# Mutating a nanobody against the protease Prp

The target is Prp, a ribosomal processing cysteine protease from Eubacteriales. The site spans a helix, neighboring strands and loops, and mixes hydrophobic side chains with several glutamates.

Target sequence: MIRVTVEKSNDTYVSFRSKGHAGYAPAGEDIVCAAVSALIITTVNSIETFTEDAMELKEDDGYLFFRFTGVVSAQTRLLMDSLVLGLSQIQESCDNKYLEVITKEV

Starting nanobody (VHH): QVQLQESGGGLVQAGGSLRLSCTTSGFIDSISTNSWFRQAPGEEREFVGAIIRFFGNTYYADSVKGRFTISRDNAKNTFYLQMNSLKTEDTAVYYCAASTVISGRARRPEFYQYWGQGTQVTVSS

Structure prediction before any mutation:
Amino acid sequence: MIRVTVEKSNDTYVSFRSKGHAGYAPAGEDIVCAAVSALIITTVNSIETFTEDAMELKEDDGYLFFRFTGVVSAQTRLLMDSLVLGLSQIQESCDNKYLEVITKEV
Amino acid sequence: QVQLQESGGGLVQAGGSLRLSCTTSGFIDSISTNSWFRQAPGEEREFVGAIIRFFGNTYYADSVKGRFTISRDNAKNTFYLQMNSLKTEDTAVYYCAASTVISGRARRPEFYQYWGQGTQVTVSS
């Protein structure tokens, strides 16, 4: 199972964490892992390309964490909203078996 | 306490190739963005390109796109600038730099906390 935790403070995104593997199929054939990875990769790259917002990012096998270190722009908020929407749709389409998305107020 | 050291500079004929190296030491686990800048006499430091830790994405100044390539060898804590099809206007002191964050500001020198000492590249006609 992939567990995603998104932290917010007063509608401002603070951090994003993804941990685990979906377990839908073997590595290299897991369409759930591929879909989640594509959404996360596109979102991080879009924030970097289209905004000046700064992130600290750490990654390892089956793990990704990033946090915003300065001002979070409206453009980044839209991109993060899109990420959360897409991940929530994947979670629902898989009957909550392979992906769990949790949003926390901090 | 991150230290950067460039190597591989020198004299090369126009149309030639050169590979610069930047070796990183110290608390390197915090570094998320590595870049190359260059400075010709009497000019400001100019962005050449960057590589970020996330999937090794790379970015280049328009003046070097298609000719220069940045790569990273994490096992050696080293990143590289491969310069092909060199032109006389590429003559400059080349600096490597590092930042602890990822940002769209990576093209700006003030974004970077750590800098090397510079290596001279001279392209002769």

Every structure and binding effect here is computed, not measured. Numbering runs sequentially along each chain, with no antibody scheme, and residues belong to the nanobody unless marked as the target's.

The starting design reaches Prp through its CDR2 and CDR3 loops. Each mutant is built from and compared with the parent, the best design so far.

## What does I102R/R105I do?

I102R/R105I comes out behind in the prediction. In the parent's CDR3, I102 rests against target E48 and L57 and forms a backbone hydrogen bond with target M55, while R105 leans on target E52. The mutant has no reliable modelled pose, and either mutation could be responsible.

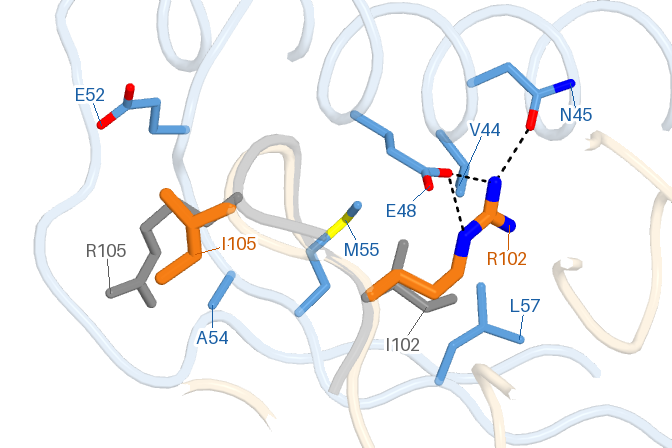
I102R/R105I near target E48, E52, M55 and L57, with old side chains gray, new ones orange and target residues blue. These views use one predicted model apiece and draw its polar contacts as dashes; the description keeps to bonds found in a majority of the models.

## How does R105Y fare?

R105Y is predicted to diminish binding. Arginine lies against target E52, whereas the tyrosine mutant cannot be placed with confidence. Losing a positive charge beside a glutamate is a plausible cost.

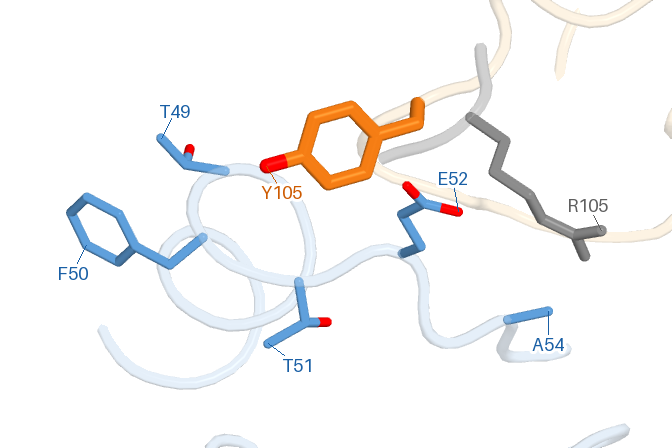
R105Y beside target T51, E52 and A54.

## What happens with N57F?

Predicted affinity is lower for N57F. In CDR2, N57 hydrogen-bonds to N45 on the target helix. Phenylalanine has no polar group to do the same, which may explain the drop, though the mutant's pose is uncertain.

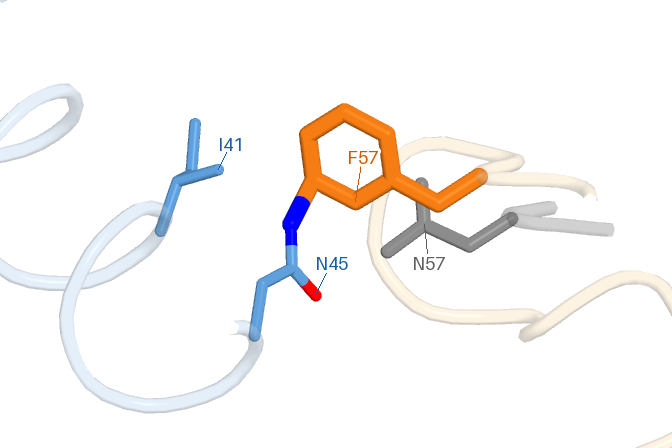
N57F with target I41 and N45.

## Where does S32N/I102N land?

S32N/I102N is expected to be a weaker binder. S32 in CDR1 only grazes target L57, while I102 packs against it. No dependable pose emerges. Making position 102 polar is the likelier cause, but the pair cannot be separated.

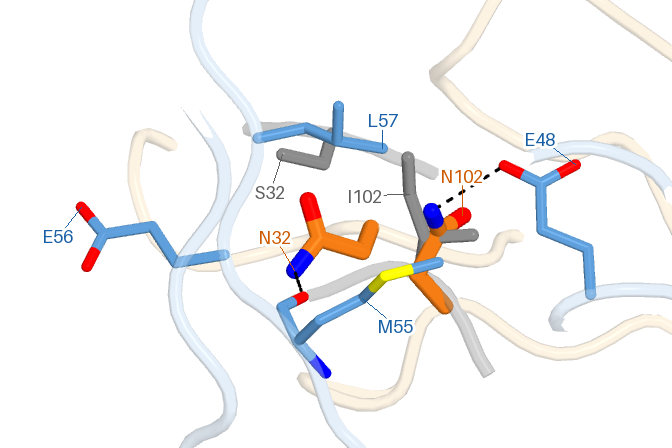
S32N/I102N near target E48, M55 and L57.

## What about I52Y?

I52Y falls behind in the prediction. The CDR2 isoleucine sits against target E48, and a broad, rigid ring may fit poorly there. With no trustworthy model of the mutant complex, that remains a guess.

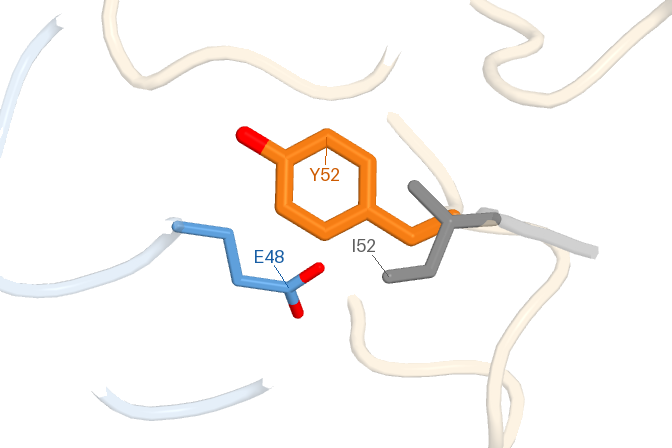
I52Y next to target E48.

## How does V101E compare?

V101E is predicted to boost binding and becomes the parent. Like valine, this CDR3 glutamate packs against target A54 and M55, but it also hydrogen-bonds to target T69. The new bond seems to outweigh the cost of bringing a negative charge close to target E56.

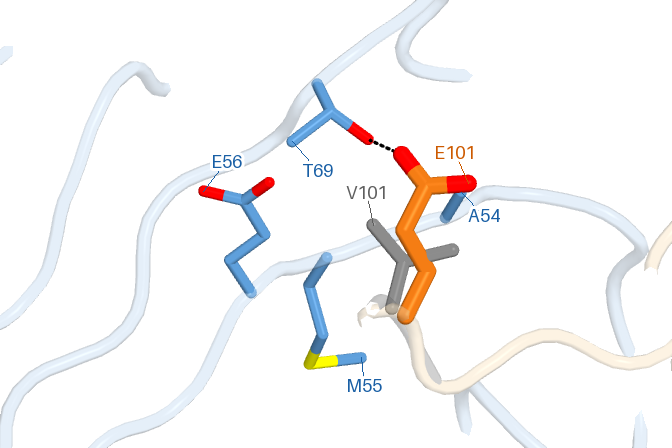
V101E among target A54, M55, E56 and T69.

## What does E101W change?

Predicted affinity is far lower with E101W. Tryptophan replaces the carboxylate that bonds to target T69 with a large ring system, and the model finds no convincing pose. Both the lost bond and the added bulk could contribute.

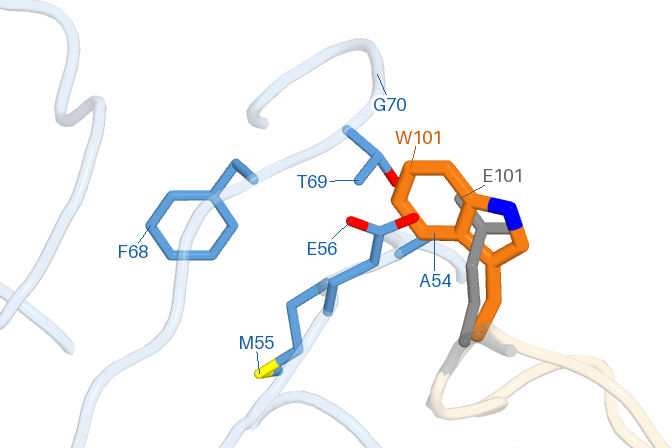
E101W laid onto the parent's pose near target A54, E56 and T69.

## What is the effect of F54Q?

F54Q comes out far behind in the prediction. In CDR2, F54 nestles against target I41, V44, L57, E59 and L64, a mostly hydrophobic patch. A polar amide is probably a poor match for that surface, although the mutant's placement is unresolved.

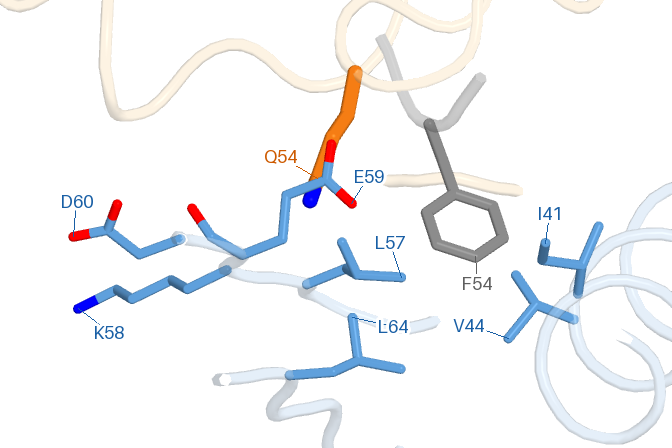
F54Q superimposed on the parent's pose by target I41, V44, L57 and L64.

## How does I52R/F54V fare?

I52R/F54V comes out ahead in the prediction, and both mutations carry forward. In the parent, I52 only brushes target E48. Arginine forms a salt bridge with it, hydrogen-bonds to target N45 and lies against target L57, using both its charged tip and its long stem.

The smaller V54 stays hydrophobic and touches target L57, K58 and E59, giving up target I41, V44 and L64. Elsewhere, F55 picks up target L64, I102 gains packing with target M55, and E101 is no longer close to target E56. The arginine is an appealing explanation, but neither mutation is tested alone.

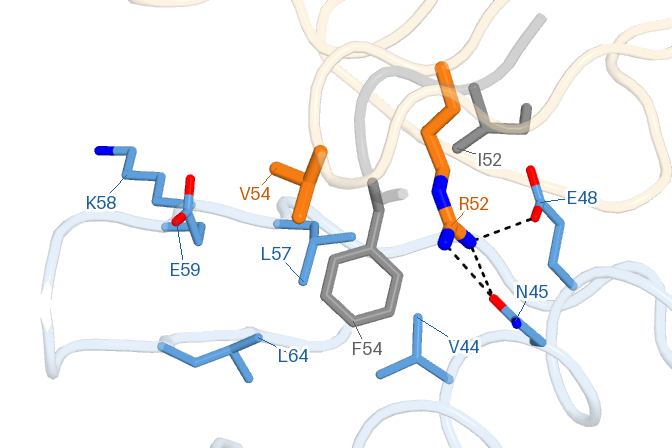
I52R/F54V with target N45, E48, L57, K58 and E59.

## What happens with S32M/I102M?

S32M/I102M is expected to be a much weaker binder. In the parent, S32 skims target L57 and I102 fits against target E48, M55 and L57; the mutant has no reliable pose. Methionine is also hydrophobic, so shape may matter at 102, but extra bulk at 32 could equally be to blame.

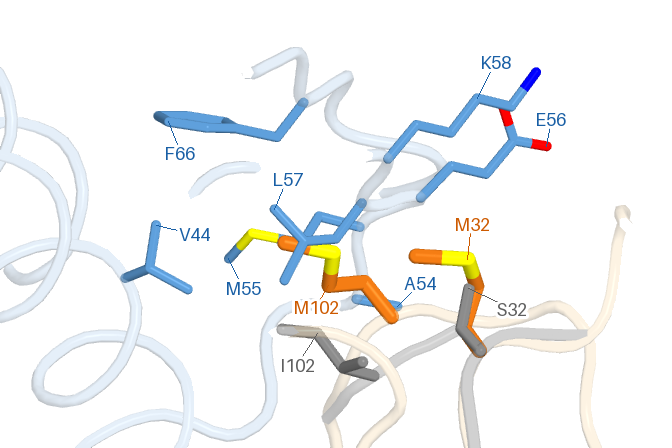
S32M/I102M overlaid on the parent's pose near target V44, M55 and L57.

## Where does R52S/E101V land?

R52S/E101V is predicted to diminish binding sharply. Serine hardly reaches target E48, losing the salt bridge and the bond to target N45. Valine packs against more of the target than E101 does but cannot hydrogen-bond to target T69. V54 also loses target K58, and G104 loses a backbone bond with target E48. Extra packing apparently cannot make up for these combined losses.

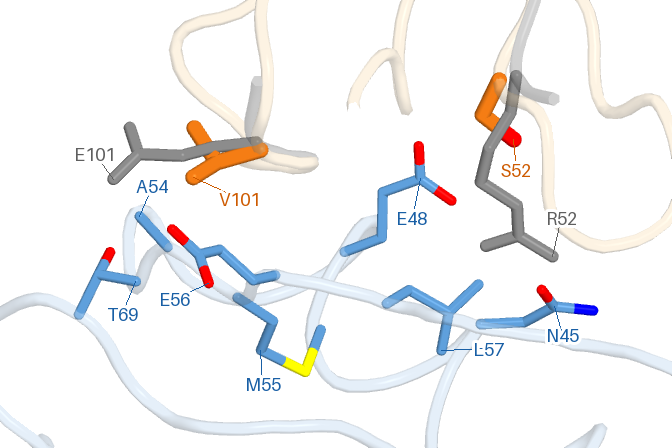
R52S/E101V with target N45, E48, A54 and T69.

## What does A106K do?

Predicted affinity is higher with A106K, making it the new parent. Alanine at this CDR3 position has no lasting contact with Prp, while lysine reaches target E48 and forms a salt bridge. That glutamate already pairs with R52 and appears to have room for another positive partner.

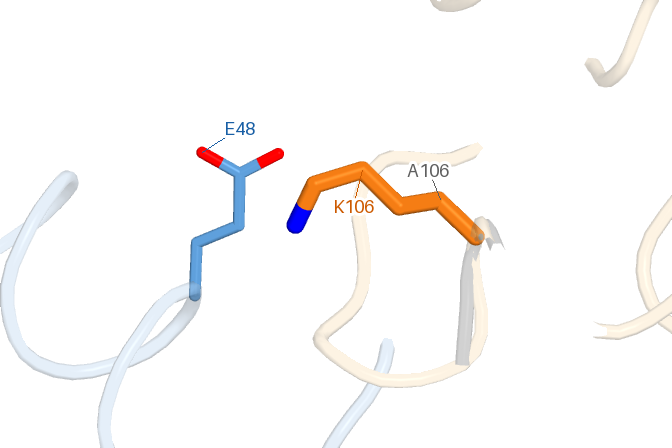
A106K beside target E48.

## How does E110D compare?

E110D leaves predicted binding about the same, so the parent stays. Neither acid at this CDR3 position makes steady contact with Prp, so shortening the side chain presumably disturbs little.

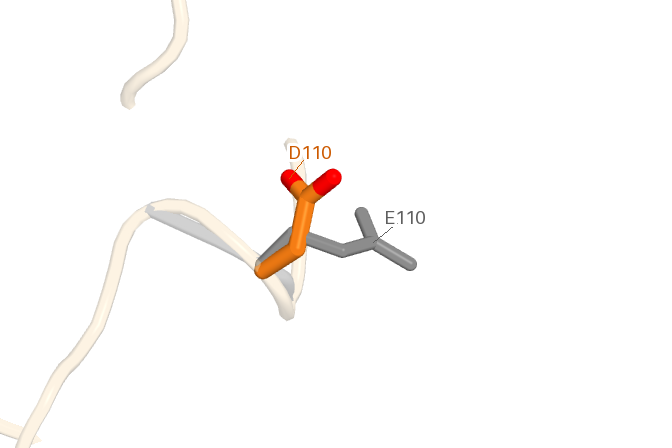
E110D, with no target residue close enough to draw.

## What about I102N/S103Y?

I102N/S103Y finishes far behind in the prediction, without a credible pose. It replaces both the hydrophobic I102 and the small S103, which hydrogen-bonds to the backbone of target E52 and touches target A54. I102N again features in a predicted loss, but again with a second mutation that could share the blame.

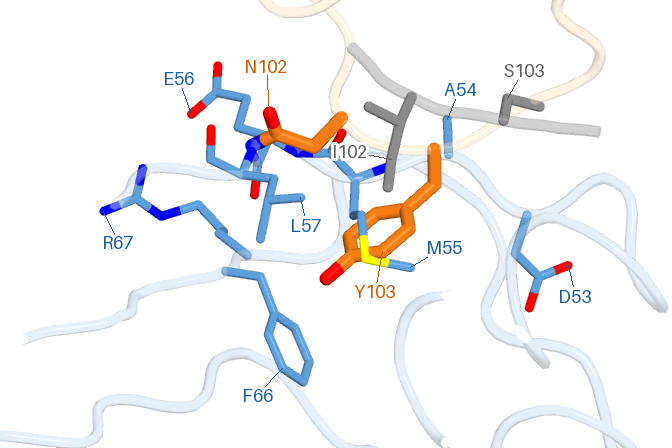
I102N/S103Y laid onto the parent's pose near target D53, A54, M55 and L57.

## What is the effect of I28T?

I28T comes out roughly level in the prediction and is not kept. Neither isoleucine nor threonine at this CDR1 position engages Prp consistently, which likely explains the indifference to polarity.

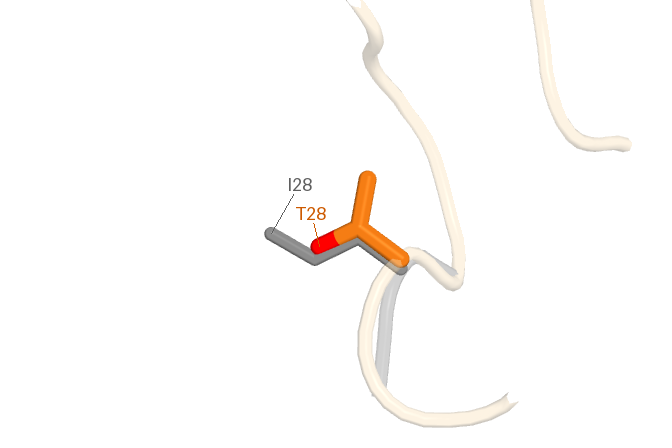
I28T, with no target residue near enough to show.

## How does I102Y fare?

Predicted affinity is much lower for I102Y. Tyrosine keeps isoleucine's packing with target E48, M55 and L57, retains the backbone bond and even adds target V44. The contacts do not explain the loss. The larger, hydroxyl-bearing side chain may fit awkwardly, and touching more residues need not mean fitting better.

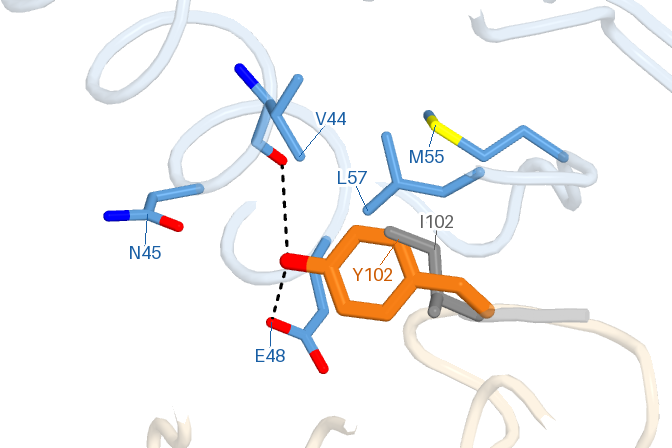
I102Y among target V44, E48, M55 and L57.

## What does S32N/N34V change?

Predicted affinity is about unchanged with S32N/N34V, and the parent stands. In CDR1, N32 turns serine's glancing contact with target L57 into packing and a hydrogen bond to its backbone, while position 34 has no steady contact either way. However, R52 and I102 lose their packing with target L57, and V54 loses target K58. The gains and losses may cancel.

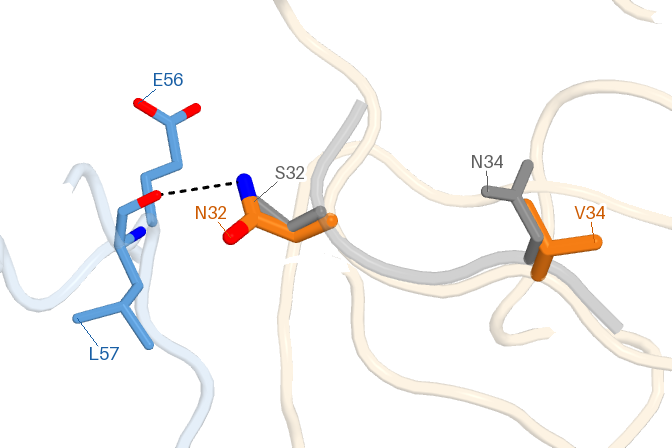
S32N/N34V near target E56 and L57.

## What happens with I102R?

I102R is expected to be a far weaker binder, and its pose is uncertain. Earlier it came with R105I; here it accounts for the loss alone. Even with target E48 nearby, a long, charged side chain seems ill suited to isoleucine's place against target M55 and L57.

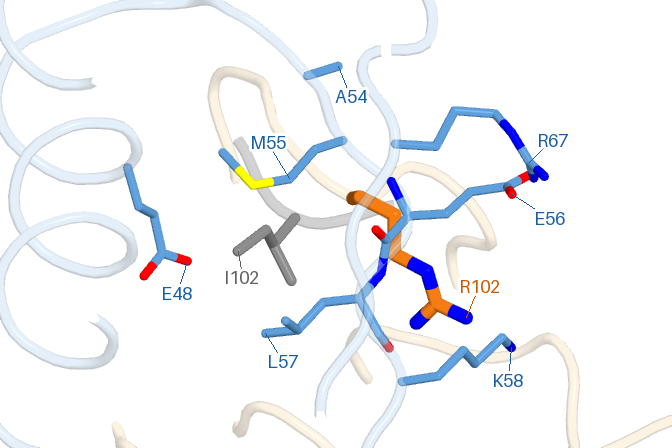
I102R overlaid on the parent's pose by target E48, M55 and L57.

## Where does S103T land?

S103T is predicted to diminish binding and is dropped. Like serine, threonine hydrogen-bonds to the backbone of target E52 and touches target A54, so the contacts offer no explanation. Its extra methyl group might crowd the loop.

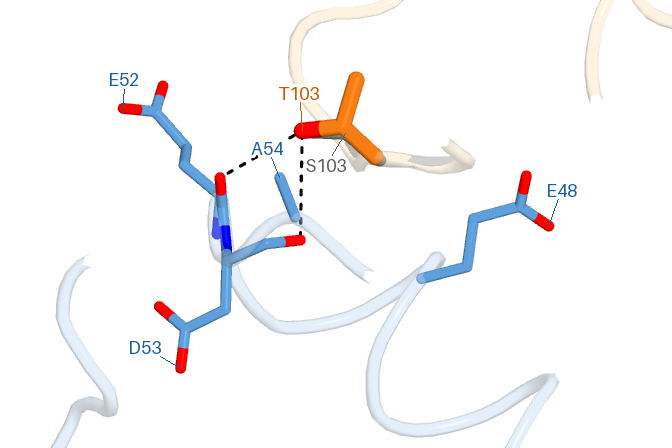
S103T beside target E52, D53 and A54.

## The final design

The best design carries I52R/F54V/V101E/A106K. It comes out far ahead of the start in the prediction, with a confidently modelled interface.

Final sequence: QVQLQESGGGLVQAGGSLRLSCTTSGFIDSISTNSWFRQAPGEEREFVGAIRRVFGNTYYADSVKGRFTISRDNAKNTFYLQMNSLKTEDTAVYYCAASTEISGRKRRPEFYQYWGQGTQVTVSS

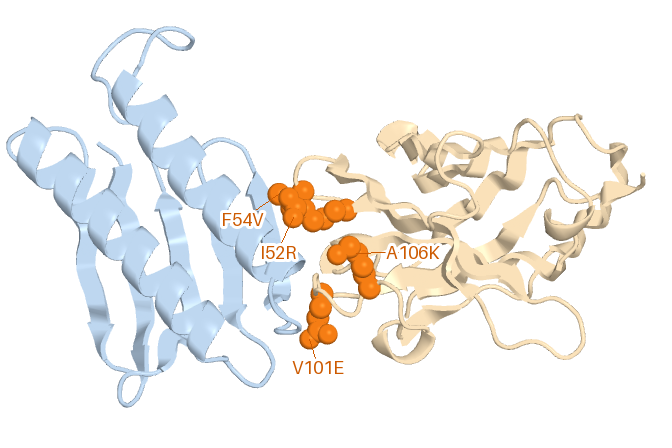
The final complex, with Prp pale blue, the nanobody pale orange and side chains that differ from the start as orange spheres.

## What does Prp want from a binder?

The predictions favor long, positive side chains facing the site's glutamates. R52 and K106 pair with target E48, which also hydrogen-bonds to Y59 and the backbone of G104, while R105 and R108 engage target E52. Charge preference is local, though: at 101, a glutamate that bonds to target T69 is favored over valine or tryptophan.

They also favor hydrophobic packing along the target's strands. I102 sits against target M55 and L57, V54 covers target L57 through E59, and F55 reaches target I41 and L64. Beside I102, the small S103 is preferred even over threonine.

The changes to avoid, by these predictions, are replacing I102, especially with arginine or tyrosine, putting glutamine at 54, and introducing the aromatic side chains tried at 52, 57, 101 and 105. Mutations at 28 and 110, which lack steady target contacts, make little predicted difference.